The target is a DUF523 domain-containing protein.

Target sequence: MSKRKILISACLIGENVKYDGGNNALHVKVLEQWREEGVLVSLCPEVLGGLNVPRPACEVLEGTTTVLCKSGEDVSEEFAKGAKESLRIAQEEGVCMAILKARSPSCGKEIIYDGTFTSTRVKDSGITCKLLQESGITVFSEEELFLAEAFWRQKGE

Starting minibinder sequence: NLTRTQREARNQAREDIQLIRILLAEAQAGEVSLDEQQELLRGSRRTRDQFAGNAFLADLVRQFDVLIRQLEEVVRAAQ

The predicted pose of the binder on its target:
């Protein structure tokens, strides 16, 4: 049987793939342990979809699958492509759970921005997060590592 | 009839409740430190808040609230 894996947003482990060229590196024990165990599969859905680093900030237009950059460009196709590639990699690698960046238009779980670029939150999920969940992959944000660790222990038993 | 998005949110809330029940049982058994108990309490409140305000999840939000009250007692007892 293939060794079980964890999909993780690349910025959370220090890759410089944010829209502004930075990262969201987390320095926490459980991620160090998972890295040492070799179970992390990192990716950035926006980069997989063909978007550059750096790039304008993007938000999902509330109630739709339309993704607009602050520049006005429609990048819905790139986001959809990135989501599909993320799912394909997750399935190929045998991913049992994903840890995705909170509030991201591709990765956000249950809370994202509304597409107005006014820091206004709505109860919805990012394009990639939705596709992974629809396909049966359990998703946690980096704010939910306590749940992710518990889930991992149960799957390992 | 729930939409697909609403069903997925419900499934996520149920999963999170189950995981928090497991973590609460560990805390009640004295298997985690005070710092870990406090982090569990803060995280459980944040998780509950993700789902609050959705009328179709009201029964699950009440279940979060029960778990959070029990966590509050565990933390209080350890201080």
């Amino acid at each position: 049987m293939s060794k079980r894996k964890i999909l993780i947003s690349a910025c959370l482990i220090g890759e410089n793939v944010k829209y502004d060229g930075g990262n969201n590196a987390l320095h926490v024990k459980v991620l160090e342990q998972w890295r040492e165990e070799g179970v992390l599969v990192s990716l950035c859905p926006e980069v997989l979809g063909g978007l550059n680093v750096p790039r304008p900030a993007c938000e999902v237009l509330e109630g739709t699958t339309t993704v607009l950059c602050k520049s006005g460009e429609d990048v819905s196709e790139e986001f959809a492509k990135g989501a599909k590639e993320s799912l394909r990699i997750a399935q190929e690698e045998g991913v049992c759970m994903a840890i995705l960046k909170a509030r991201s238009p591709s990765c956000g779980k249950e809370i994202i921005y509304d597409g107005t670029f006014t820091s206004t939150r709505v109860k919805d999920s990012g394009i990639t997060c939705k596709l992974l969940q629809e396909s049966g992959i359990t998703v946690f944000s980096e704010e939910e590592l306590f749940l992710a660790e518990a889930f991992w222990r149960q799957k390992g038993e | 009839n729930l939409t697909r998005t609403q069903r997925e949110a419900r499934n996520q809330a149920r999963e999170d409740i189950q995981l928090i029940r497991i973590l609460l049982a560990e805390a009640q058994a004295g298997e985690v430190s005070l710092d870990e108990q406090q982090e569990l309490l803060r995280g459980s409140r944040r998780t509950r808040d993700q789902f609050a305000g959705n009328a179709f999840l009201a029964d699950l939000v009440r279940q979060f609230d029960v778990l959070i009250r029990q966590l509050e007692e565990v933390v209080r007892a350890a201080q």

All structures and binding outcomes described here are computed predictions, not laboratory measurements.

The first mutant changes binder glutamine 12 to histidine in helix 1, where the glutamine rests against target Lys109. The predicted effect is negative, and the starting design remains the running best. The mutant cannot be placed reliably on the target, but a rigid ring may fit this spot less well than a flexible amide.

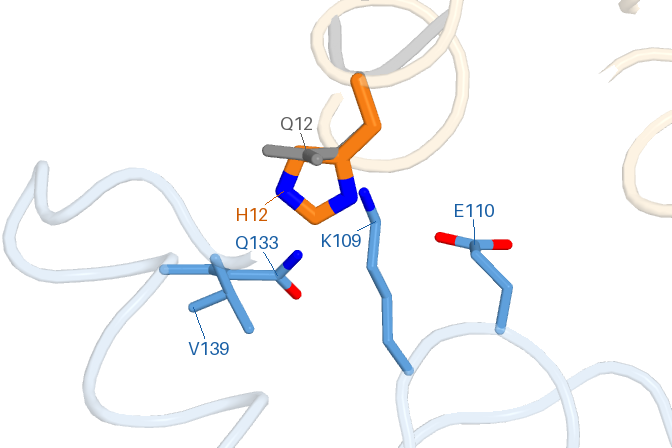
Glutamine 12 (gray) to histidine (orange), overlaid on the earlier pose, with target Lys109, Glu110, Gln133 and Val139 in blue. The close-ups each come from a single predicted structure, whose polar contacts are dashed; the description keeps to bonds found in a majority of the models.

The second mutant combines alanine 9 to serine in helix 1 with leucine 40 to tyrosine in helix 2. Ala9 grazes target Glu110, while Leu40 lies against target Phe146. The result is a better predicted binder and becomes the running best. Ser9 hydrogen-bonds to Glu110, whereas Tyr40 only brushes Phe146. The new bond is a plausible cause, but neither swap is tested alone.

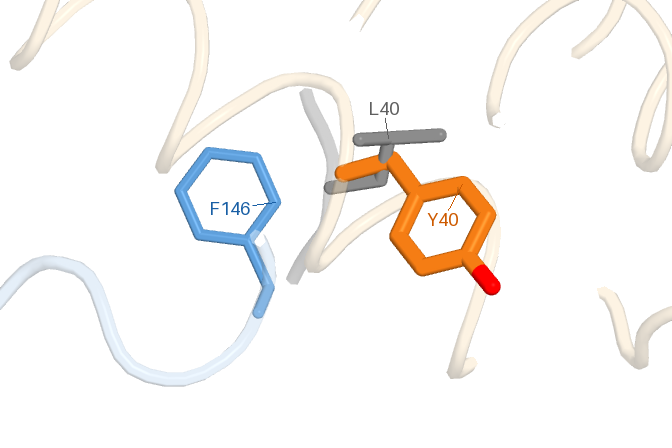
Leucine 40 to tyrosine, beside target Phe146.

Leucine 19 to proline alters a helix 1 residue nestled among target Phe140, Leu147, Ala150 and Phe151. This mutant is predicted to bind far worse and is dropped. No dependable bound arrangement emerges. Proline probably both distorts the helix and leaves this hydrophobic patch poorly covered.

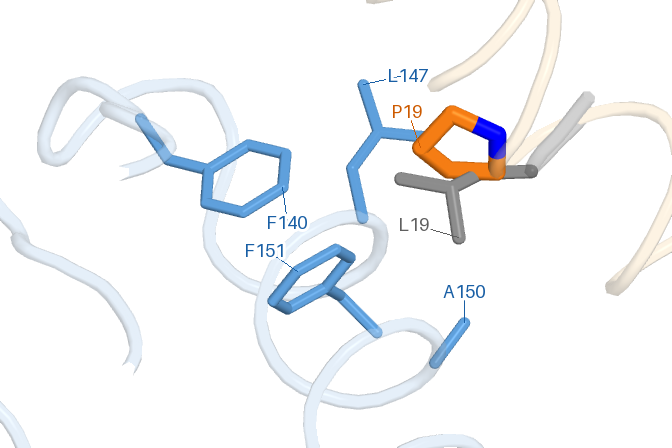
Leucine 19 to proline, with target Phe140, Leu147, Ala150 and Phe151.

Also in helix 1, aspartate 16 to asparagine neutralizes a side chain that forms a salt bridge with target Lys109, touches target Leu147 and lies near the like charge of target Glu144. Predicted binding is essentially unchanged, so Asp16 stays. Asn16 keeps the Leu147 contact, and binder Glu15 gains a hydrogen bond to target Thr138. Losing an attraction and a repulsion together may roughly balance out.

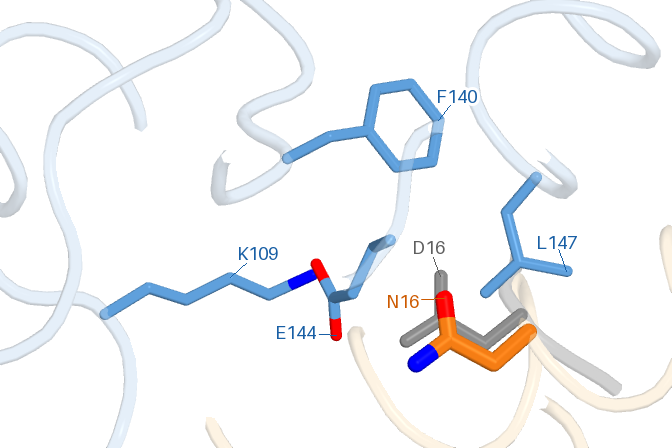
Aspartate 16 to asparagine, with target Lys109, Phe140, Glu144 and Leu147.

The next swap is glutamine 50 to histidine in helix 2. On the target, the glutamine contacts Lys109 and Glu110, hydrogen-bonds to Glu144 and uses its backbone to bond with Lys123. The swap is predicted to be harmless but brings no gain and is not kept. His50 trades those contacts for a hydrogen bond to Glu110, while binder Ser9 loses its own bond to Glu110 and binder Arg4 loses its packing and salt bridge with target Glu134. The contacts do not readily explain why these losses cost so little.

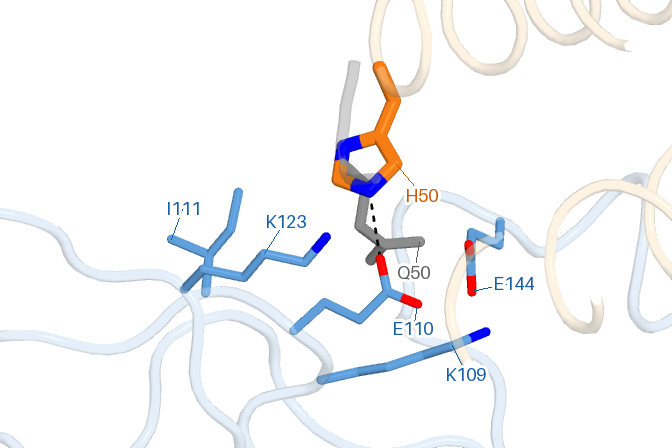
Glutamine 50 to histidine, with target Lys109, Glu110, Lys123 and Glu144.

In the loop after helix 2, asparagine 54 to arginine replaces a residue that leans on target Lys123. This swap is expected to enhance affinity and joins the running best. Arg54 still touches Lys123 and adds a salt bridge to target Glu110, which apparently outweighs bringing a positive charge near the lysine.

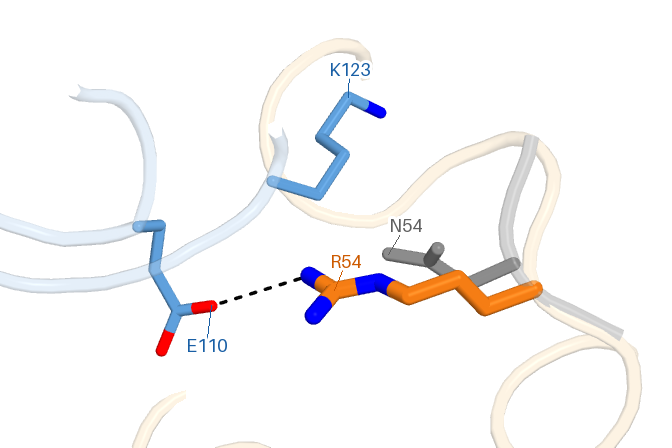
Asparagine 54 to arginine, with target Glu110 and Lys123.

Phenylalanine 51 to tyrosine adds a hydroxyl to a helix 2 ring that sits against target Glu110. The predicted effect is positive, and Tyr51 is carried forward. It meets the same glutamate, so the contacts offer no clear explanation. A more polar ring may simply suit this charged surface.

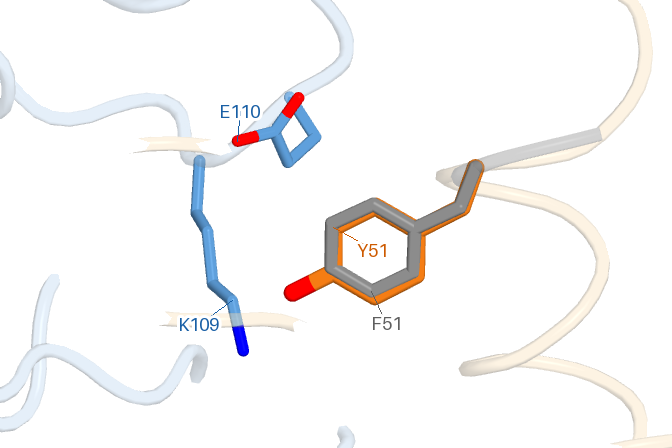
Phenylalanine 51 to tyrosine, with target Lys109 and Glu110.

Back in helix 1, glutamate 8 to alanine shortens a side chain in contact with target Gln133 and Glu134. The mutant is predicted to bind far better and takes over as the running best. Ala8 retains both neighbors, binder Thr5 gains a hydrogen bond to Glu134 and binder Gln12 reaches target Val139, although binder Arg4 gives up its salt bridge with Glu134. Removing a negative charge beside that glutamate likely relieves repulsion, and the small, helix-favoring alanine may let the helix settle more snugly.

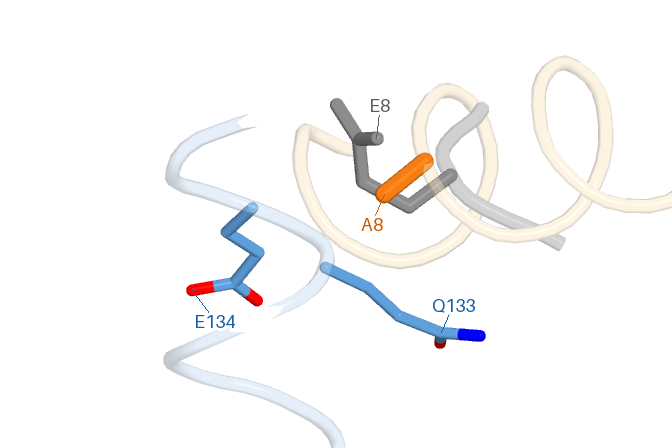
Glutamate 8 to alanine, with target Gln133 and Glu134.

Aspartate 16 to threonine revisits the helix 1 residue that pairs with target Lys109, close to target Glu144 and Leu147. The predicted effect is neutral, and the running best keeps its aspartate. Thr16 holds on to Leu147 without either charge interaction. Binder Gln12 shifts from Lys109 to target Thr138, and binder Glu15 and Gln50 gain hydrogen bonds to Thr138 and Lys109, respectively. As with asparagine, the salt bridge seems dispensable when the nearby repulsion goes too.

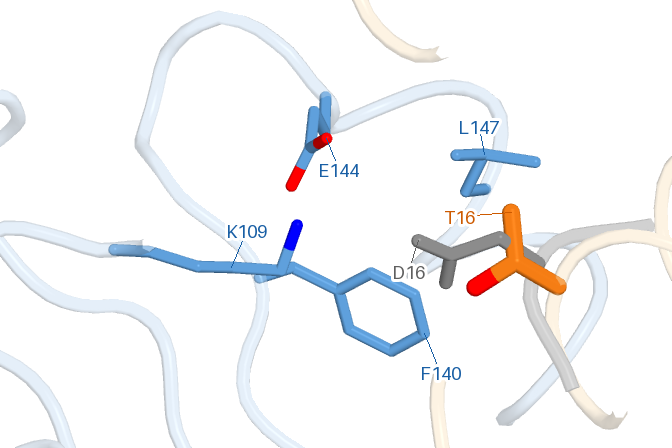
Aspartate 16 to threonine, with target Lys109, Phe140, Glu144 and Leu147.

Tyrosine 40 to arginine changes the helix 2 residue that, in the running best, rests on target Phe146. This is a much poorer predicted binder, and Tyr40 stays. The modelled complex is too uncertain to interpret, but a charged group is probably a poor partner for the nonpolar ring.

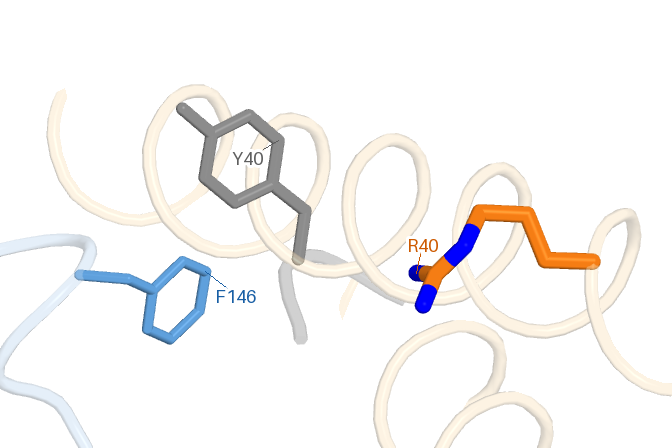
Tyrosine 40 to arginine, overlaid on the earlier pose, with target Phe146.

At the end of helix 2, tyrosine 51 to glutamine exchanges the ring lying against target Glu110 for an amide. The swap is expected to reduce affinity sharply and is discarded. Its contacts cannot be assigned with confidence. Since phenylalanine and tyrosine both support a modelled complex, the broad aromatic surface seems to matter more than polarity alone.

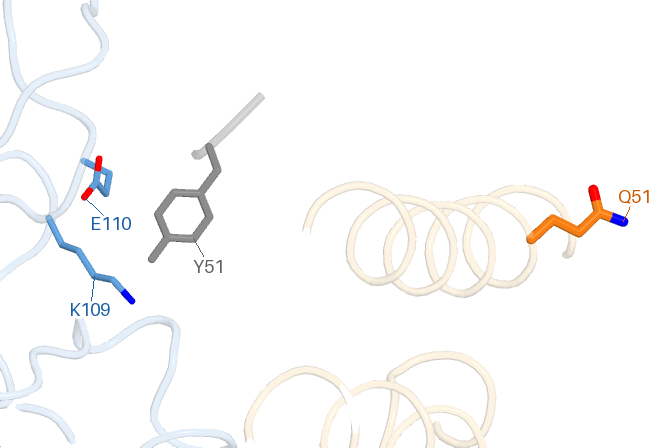
Tyrosine 51 to glutamine, overlaid on the earlier pose, with target Lys109 and Glu110.

Serine 44 to leucine enlarges a helix 2 residue that just skims target Phe146. The mutant is predicted to bind worse, so Ser44 is retained. Leu44 also makes only glancing contact with Phe146, while binder Ile20 replaces binder Thr47 against target Leu147. The extra bulk may nudge the helices without adding useful packing of its own.

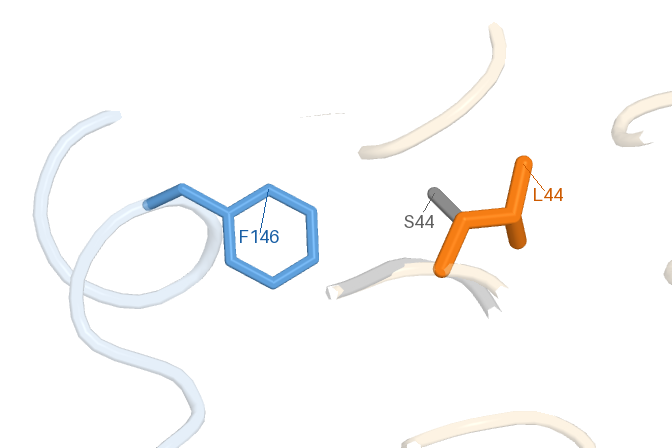
Serine 44 to leucine, beside target Phe146.

Tyrosine 40 to methionine puts a flexible, nonpolar chain in place of the helix 2 ring that meets target Phe146. Expected affinity is about the same, and the running best is unchanged. Met40 touches Phe146 only lightly. Taken with leucine and arginine, this suggests that the position needs an uncharged, largely hydrophobic side chain, though not necessarily a ring.

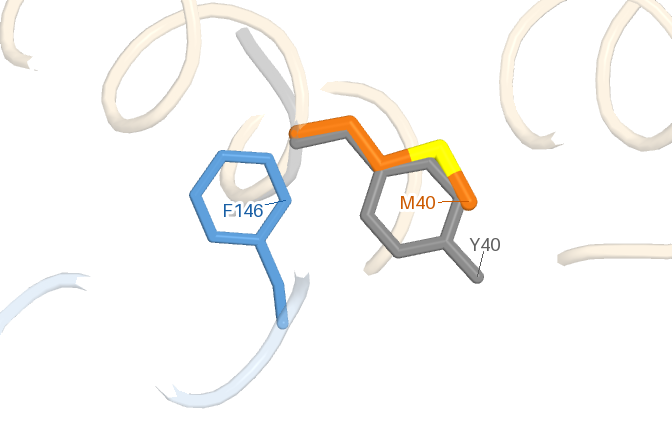
Tyrosine 40 to methionine, beside target Phe146.

Near the start of helix 1, threonine 5 to histidine replaces a residue that contacts target Lys130 and hydrogen-bonds to target Glu134. The predicted effect is strongly negative, and Thr5 remains. No trustworthy placement is obtained. The larger ring may crowd Lys130 and fail to reproduce the threonine's hydrogen bond.

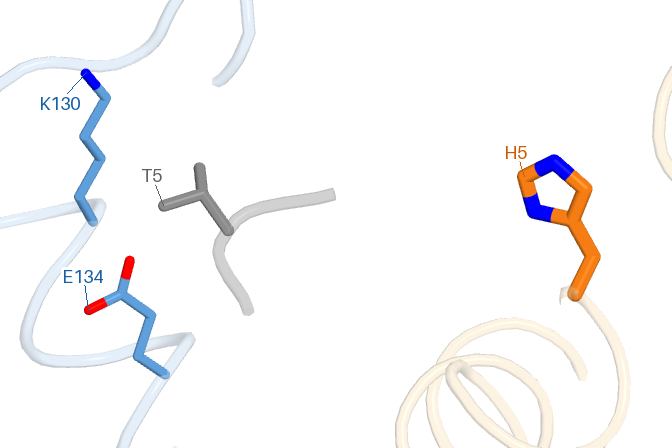
Threonine 5 to histidine, overlaid on the earlier pose, with target Lys130 and Glu134.

Alanine 52 to leucine falls in the loop after helix 2, where the alanine's backbone hydrogen-bonds to target Lys123. The swap is predicted to be very harmful and is not adopted. How this mutant would sit on the target is unclear. Leucine has the same backbone groups, so its bulk may keep the loop from approaching closely enough to use them.

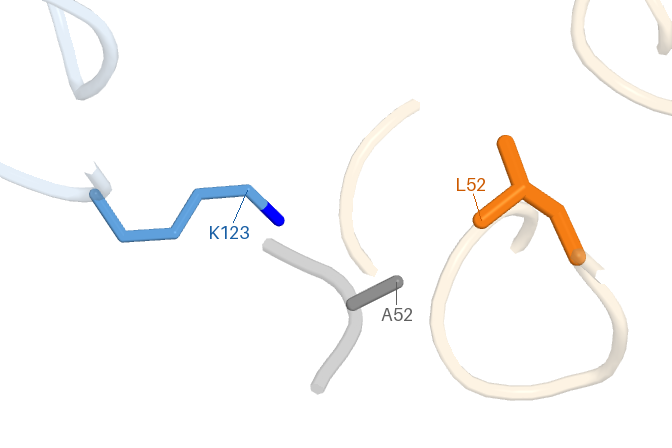
Alanine 52 to leucine, overlaid on the earlier pose, with target Lys123.

Glutamine 50 to aspartate changes a helix 2 residue that now lies against target Lys109, Glu110 and Ile111 and hydrogen-bonds to target Glu144. The mutant is a far poorer predicted binder, leaving Gln50 in place. It yields no convincing complex. Because histidine was tolerated earlier, the likely problem is a short, negatively charged side chain that cannot donate a hydrogen bond to the neighboring target glutamates and instead repels them.

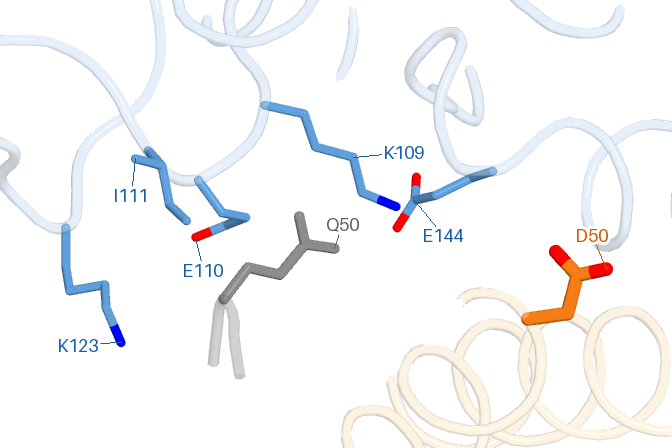
Glutamine 50 to aspartate, overlaid on the earlier pose, with target Lys109, Glu110, Ile111 and Glu144.

The best design in the series carries Ala8, Ser9, Tyr40, Tyr51 and Arg54, and is predicted to bind far better than the start, with a confidently modelled interface.

Its sequence: NLTRTQRASRNQAREDIQLIRILLAEAQAGEVSLDEQQEYLRGSRRTRDQYAGRAFLADLVRQFDVLIRQLEEVVRAAQ

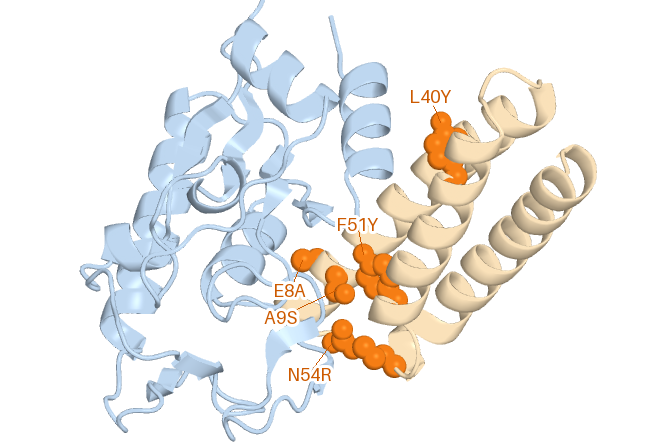
The whole final complex, with the target pale blue, the binder pale orange and side chains that differ from the start as orange spheres.

The predictions favor a binder that covers the target's hydrophobic patch of Phe140, Phe146, Leu147, Ala150 and Phe151 with Leu19, Leu23 and an uncharged residue such as tyrosine or methionine at position 40. Around target Glu110 and Glu144, they favor a hydrogen-bond donor at binder position 50, an aromatic ring at 51, preferably tyrosine, and arginine at 54, with Ser9 possibly contributing. Small side chains suit the other close approaches: Thr5 and Ala8 beside target Glu134, and Ala52 beside target Lys123. Binder position 16 accepts aspartate, asparagine or threonine about equally.

The predictions argue against acidic residues at binder positions 8 and 50, proline at 19, arginine at 40 and loss of the ring at 51. They also disfavor histidine at 5 or 12 and the added bulk of leucine at 44 or 52.